Mutating a helical minibinder against a twin-arginine translocation signal domain-containing protein

The site on this twin-arginine translocation signal domain-containing protein poses a problem of mixed chemistry. Its strands and loops place aromatic and aliphatic side chains among acids, amides and exposed backbone. A binder has to cover the greasy parts while finding partners for any polar groups it takes out of water.

Target sequence: MKRREFLKKASTVATIGGVVATAGCIGGGGGLEIQSHRASSGMFGGLEIVGTAKNTSSRTLSYAQVEAVFYDSRGTQLESGFDNINNLGAGRTWEFSIPYLGFDESRVHSYEVFAR

Starting binder: DLKREAVRLYRKYGMVDYNDEEAVERLARELDEVLEKYGIDSEEIYKAFPKENPYQTQKAILKFLISAQ

In silico complex, binder last:
């Protein structure tokens, strides 16, 4: 039941979630570099931004955060989402997952992602 | 509803450093209350999201509840 609904929702959300990321990430938060990101329906249908971020410094990041800011087709800012990690070792890559925290997913047109 | 409660907790606790033991304990209590309210077995859901520490497990649970619609 849930897996078949997941496949249908993933197909539908992937079409909606295929909204183009018109702005790339800008790394700069204390050695945290965002290396990849994409919009995804998640395996359960909700909008999320999934990607990878690398600690390019020579020290452990005791706290690292990424934020996604979402926009509608007119460029109006919608809800944001975020993810964090503690103790990200030097040179390590973190796979992050940022849930959209709004209830108006159908309005989402684009997003930006930031290392904080 | 369950998603709204999960979003509320994620906004309140999702940026907390896991060394903030008081905030992590508050999240645990509030999450247990939400799980109980919606008839979700806390032992089973915690087993489904094994992480290095309880805070990371609680965040994974919240992300699941936010996305599982």

The structures and binding effects described here are all inferred by computation, not seen in experiments. Each candidate is made from, and compared with, the parent sequence, meaning the best design up to that point. Residues belong to the binder unless identified as the target's.

Candidate 1. M15F enlarges a helix 1 residue that rests on target Q65 and F82 and hydrogen-bonds through its backbone to target Y63. The mutation is predicted to be tolerated, with no clear gain, so the parent sequence stays. The ring reaches the same Q65 and F82 surface of the target, but the backbone bond is lost. Either hydrophobic side chain seems adequate here.

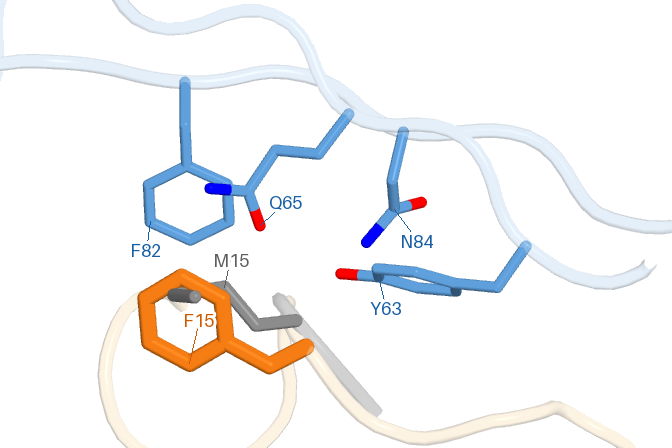
M15F near target Y63, Q65, F82 and N84, with the old side chain gray, the new one orange and target residues blue. Here and below, any dashes link polar atoms that lie close in one sampled model; the text goes by what most predictions agree on, which may be fewer bonds.

Candidate 2. V7L+R11E+K63F alters a valine touching target F103, an arginine salt-bridged to target E79, and a helix 4 lysine salt-bridged to target D83. Predicted affinity falls sharply, and the candidate is dropped. No reliable complex emerges. Placing an acid near one target carboxylate while removing the partner of another is a plausible cause, though the mutations cannot be judged separately.

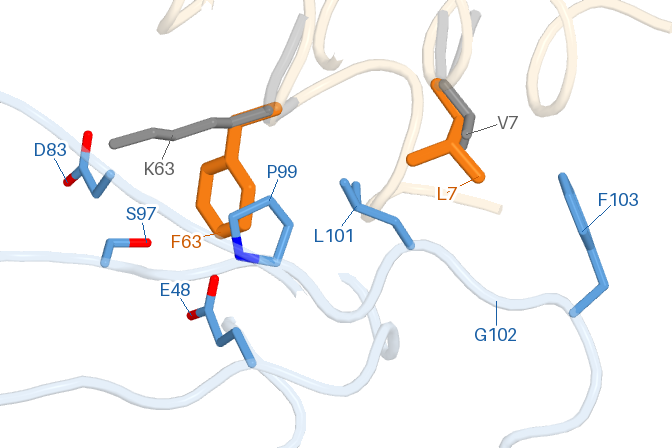
K63F and V7L, overlaid on the parent's pose, near target D83, P99, L101 and F103.

Candidate 3. In Y10V+G14M+K59N, the original tyrosine lies against target F82, P99 and L101 and hydrogen-bonds to the backbone of the first. G14 and K59 both bond to target N84, and K59 also pairs with target D83. The set is computed to be highly unfavorable and is discarded. Its binding position is uncertain; lost ring surface, crowding at the former glycine and lost charge could each contribute.

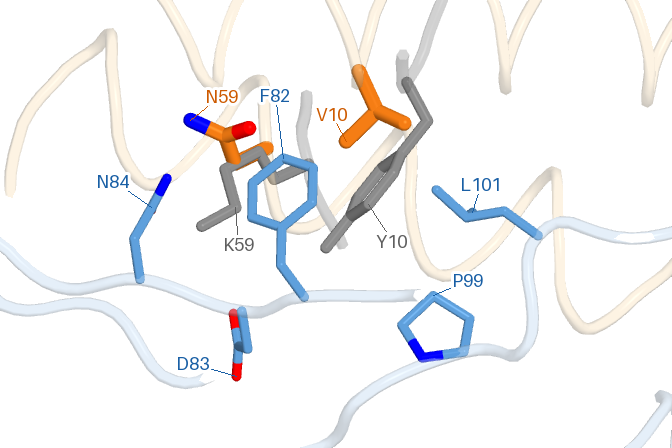
Y10V and K59N near target F82, D83, N84, P99 and L101.

Candidate 4. Y10R+F64Y+I66L replaces that tyrosine along with two helix 4 residues: F64, against target F44, and I66, against target P99. The candidate is inferior by the score and is not kept. Y64 and L66 preserve their contacts, while R10 gives up stacking against target F82 and forms a salt bridge with target D83. K63 loses its own bridge to that acid, so the arginine may merely displace an existing partner.

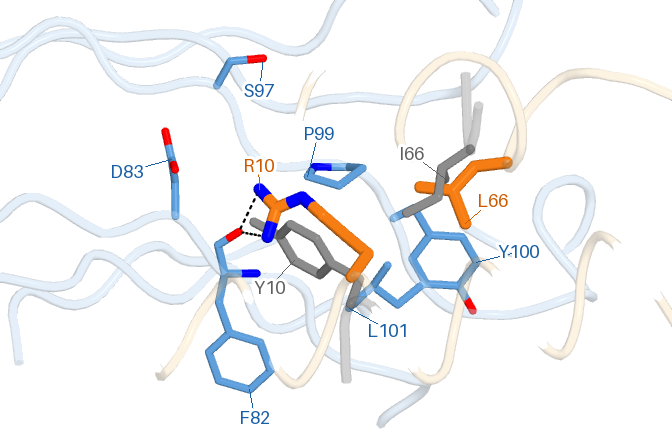
Y10R and I66L near target F82, D83, P99 and L101.

Candidate 5. K3Y+R4E+D17E changes two basic residues lying against target F103, of which K3 also pairs with target E105, and a loop aspartate hydrogen-bonded to target N86. The combination is predicted to be very damaging, leaving the parent sequence in place. All three replacements still touch the target, but the salt bridge disappears, as do backbone bonds from M15 and Y18. Extra negative charge may also suit this acid-bearing surface poorly.

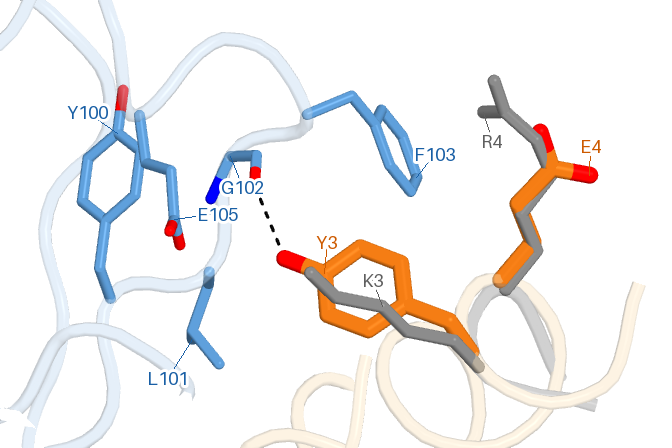
K3Y and R4E near target G102, F103 and E105.

Candidate 6. Y10F+F64Y+A68V removes the hydroxyl that bonds to the backbone of target F82, adds one to the ring beside target F44, and enlarges an alanine that only grazes the latter. Predicted affinity is essentially unchanged, and the parent sequence is retained. F10 still covers target F82, P99 and L101, and Y64 still meets target F44. The ring at position 10 appears to matter more than its hydroxyl.

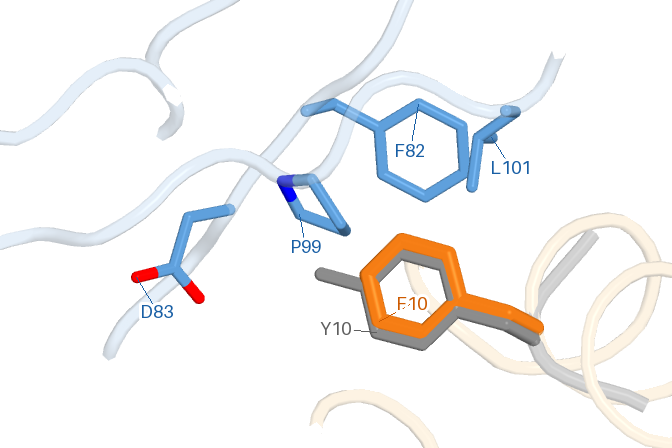
Y10F near target F82, D83, P99 and L101.

Candidate 7. Y18D replaces a loop tyrosine that leans on target N86, bonds to it through the backbone, and hydrogen-bonds to target N87. The mutation is computed to be favorable, and this becomes the parent sequence. D18 stays against target N86 but loses the bond to target N87. Helix 1 contacts shift: V7 moves to target L101, K3 bonds to the backbone of target G102, and G14 switches to target Y63. A smaller residue may let the helix settle better, although the local contacts do not explain the gain.

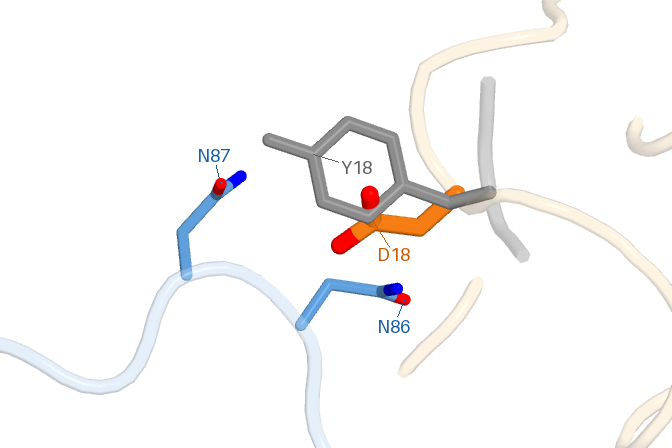
Y18D beside target N86 and N87.

Candidate 8. R11L+N19S+A28G changes the arginine that pairs with target E79 and lies against target L101, a loop asparagine grazing target N87, and a helix 2 alanine with no lasting target contact. The candidate is superior by the score, so all three mutations are carried forward. L11 trades the salt bridge for nonpolar contact with target F82; S19 and G28 make no stable target contacts. The new packing could help, but so could indirect effects on the binder's shape.

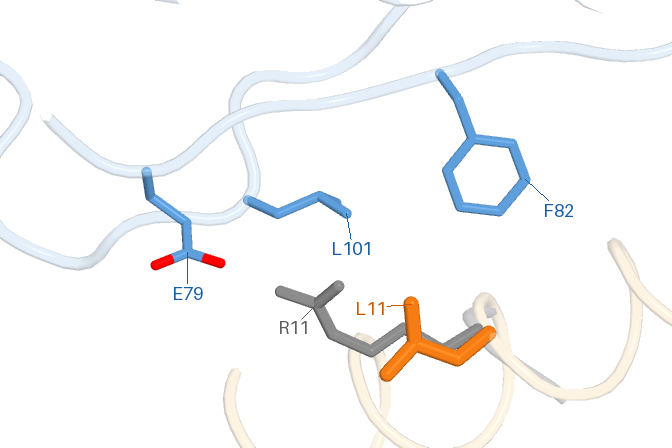
R11L near target E79, F82 and L101.

Candidate 9. K59Y+S67D+A68S alters the lysine engaging target D83 and N84, a serine sharing a backbone hydrogen bond with target G46, and the alanine near target F44. Predicted affinity drops steeply, and the set is rejected. The complex cannot be modelled with confidence. Tyrosine cannot supply the lysine's charge, and an aspartate beside the target's glycine-rich loop may be costly to strip of water.

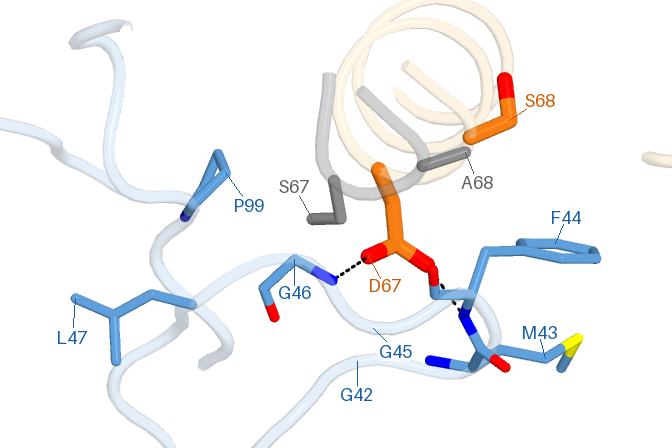
S67D and A68S near target F44, G45, G46 and P99.

Candidate 10. K63Q neutralizes the lysine that pairs with target D83, bonds to the backbone of target S97 and lies along target P99. This is computed to be unfavorable, so the lysine stays. Glutamine keeps all the same partners, but the salt bridge becomes an ordinary hydrogen bond. With so little else changed, the result suggests that the positive charge itself is valuable.

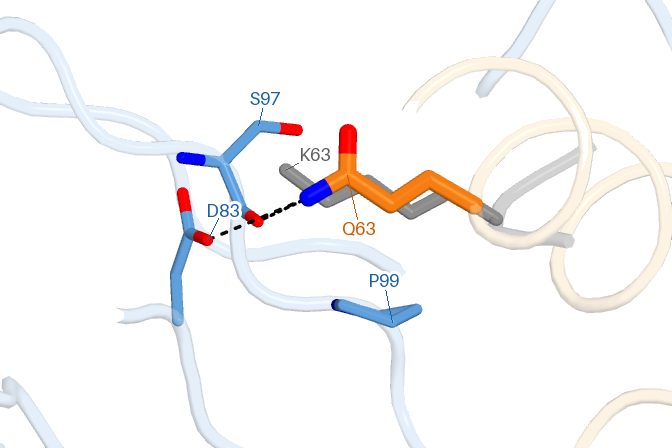
K63Q near target D83, S97 and P99.

Candidate 11. R4Y+Y10E+D17R mutates the arginine on target F103, the tyrosine over target F82, P99 and L101, and an aspartate that now only brushes target N86. The candidate is far inferior by the score and is set aside. No dependable binding arrangement is found. Glutamate at position 10 is a likely suspect, since it would bring negative charge onto a greasy patch beside target D83.

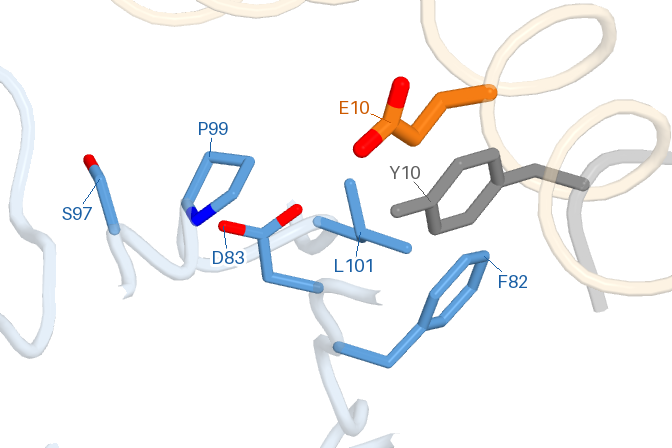
Y10E near target F82, D83, P99 and L101.

Candidate 12. A68L lengthens a side chain that scarcely reaches target F44. The change is computed to be neutral, and the parent sequence stands. Leucine now meets that ring and Q69 gains contacts with the same target loop, while L11 loses touch with target F82. These changes may cancel, or extra contact at the binder's tail may simply be worth little.

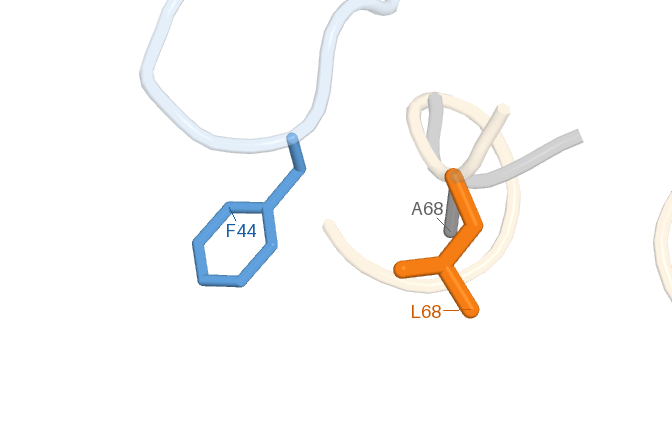
A68L beside target F44.

Candidate 13. K63M+S67A+A68V replaces the lysine paired with target D83, the serine backbone-bonded to target G46, and the alanine near target F44. Together they are predicted to be severely damaging and are not adopted. M63 lies against target S97 and P99 without the lysine's polar bonds. A67 touches target F44 but loses the backbone bond, and V68 finds no steady partner. Nonpolar contact apparently fails to replace the lost polar interactions.

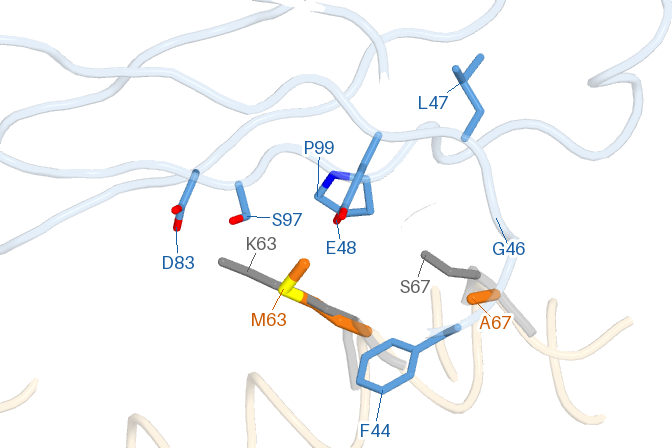
K63M and S67A near target F44, G46, D83, S97 and P99.

Candidate 14. Y10L puts an aliphatic side chain in place of the ring spanning target F82, P99 and L101. Predicted affinity falls a long way, so tyrosine remains. Leucine makes only glancing contact with these residues and cannot form the hydrogen bond. Since phenylalanine was tolerated in candidate 6, the patch probably needs the reach and flat face of an aromatic ring, beyond hydrophobicity alone.

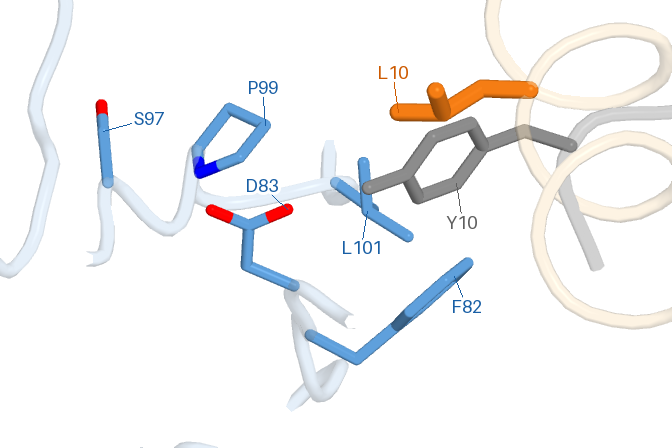
Y10L near target F82, P99 and L101.

Candidate 15. D17H exchanges the loop aspartate, in marginal contact with target N86, for histidine. The candidate is level with the parent sequence by the score and does not replace it. H17 hydrogen-bonds to the side chain and backbone of target S62 and both bonds to and rests on target N86, while L11 loses target F82. Exposed hydrogen bonds compete with water, which may explain why they bring no net gain.

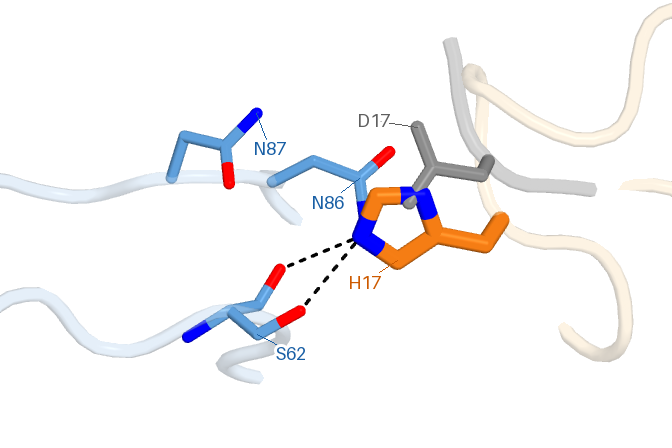
D17H near target S62, N86 and N87.

Candidate 16. L11M+Y13N+K59R changes the leucine on target F82, a tyrosine skimming target N84, and the lysine bound to target D83 and N84. The result is computed to be strongly unfavorable, and none is kept. M11 touches the target only weakly, and N13 has no steady contact. R59 keeps the salt bridge but loses the bond to the backbone of target N84, and D18 loses a backbone bond to target N86. Preserving charge is not enough in this combination, perhaps because the fit loosens in several places.

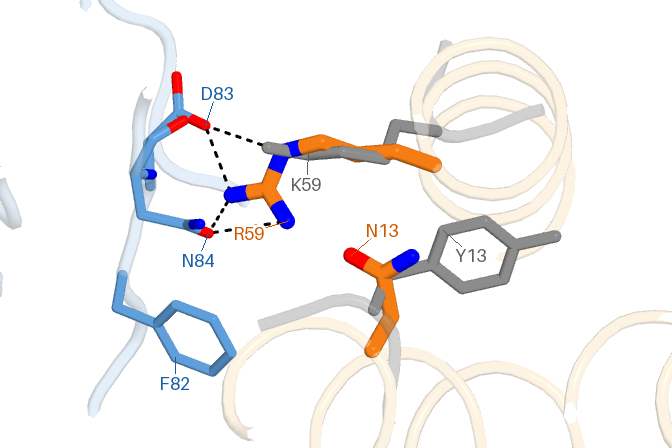
K59R and Y13N near target F82, D83 and N84.

Candidate 17. R4F+Y10K+K63N replaces the arginine on target F103, the ring over target F82, P99 and L101, and the lysine paired with target D83. A large loss of affinity is predicted, and the parent sequence is unchanged. The binder has no well-defined placement. This fits the single mutations at positions 10 and 63, since both the aromatic ring and that lysine are removed.

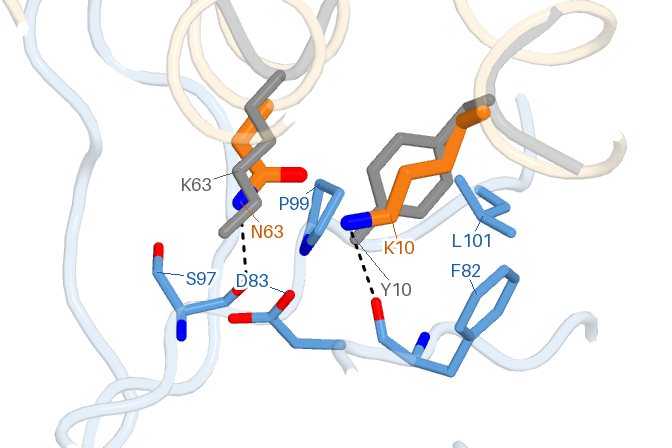
Y10K and K63N near target F82, D83, P99 and L101.

Candidate 18. R4E+F64M+S67P alters residues that contact target F103, F44 and G46, respectively. The set is predicted to be damaging and is left behind. E4 and M64 keep their predecessors' partners, and P67 touches target F44 and G46, but the backbone hydrogen bond is gone. Proline may distort the end of helix 4, though the charge reversal or the lost ring could also be responsible.

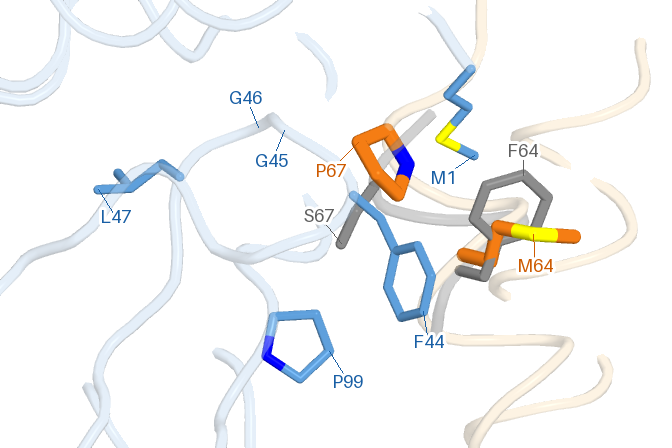
S67P and F64M near target F44, G45 and G46.

Candidate 19. L11R+D17H+E25D changes the leucine on target F82, the aspartate at the edge of target N86, and a helix 2 glutamate with no stable target contact. Predicted affinity rises, and all three are adopted. R11 regains the salt bridge to target E79 and contact with target L101. H17 bonds to target S62 and rests on target N86, while D25 has no steady target partner. D17H alone was neutral, so the restored arginine may be helping, but no variant isolates it. Its earlier removal also came in a favorable set, which cautions against crediting either residue at position 11.

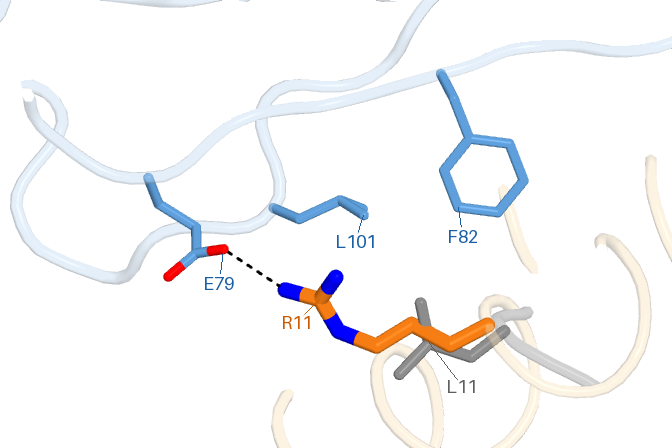
L11R near target E79, F82 and L101.

Candidate 19 is the best design overall and is far superior to the start by the score, with a confidently modelled interface. It carries D17H+Y18D+N19S+E25D+A28G, with position 11 back to its original arginine.

Final binder: DLKREAVRLYRKYGMVHDSDEEAVDRLGRELDEVLEKYGIDSEEIYKAFPKENPYQTQKAILKFLISAQ

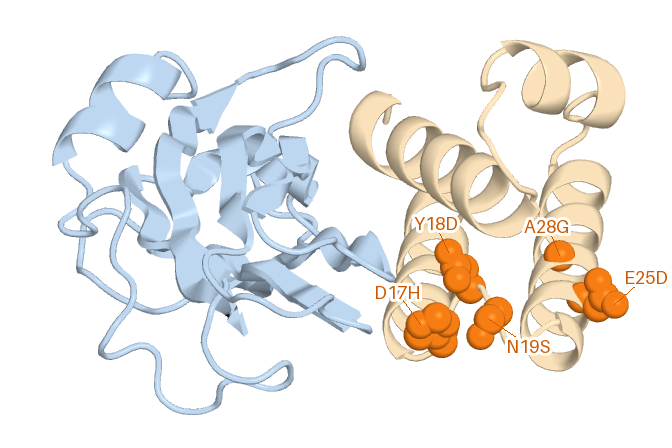
The final complex, with the target pale blue, the binder pale orange and side chains that differ from the start as orange spheres.

The predictions favor an aromatic ring at binder position 10 to cover target F82, P99 and L101, with lysines at 59 and 63 flanking target D83 and bonding to the neighboring backbone. Single mutations support the ring and the charge at 63; the evidence for K59 comes only from combinations.

Around this core, the favored design sets K3 and R4 against target F103, V7 and I66 against target L101, and R11 opposite target E79, although leucine also serves at 11. An aromatic residue at 64 covers target F44, and S67 maintains a backbone bond to target G46. In the loop facing target N86, aspartate is preferred to tyrosine at 18, and histidine fits at 17.

The changes to avoid, by these predictions, are a nonaromatic residue at 10 and loss of the charge at 63. New acids at 4, 11 or 67 and proline at 67 appear only in unfavorable combinations and deserve caution. Extra hydrophobic bulk at 15 or 68 is tolerated but brings no predicted gain in affinity.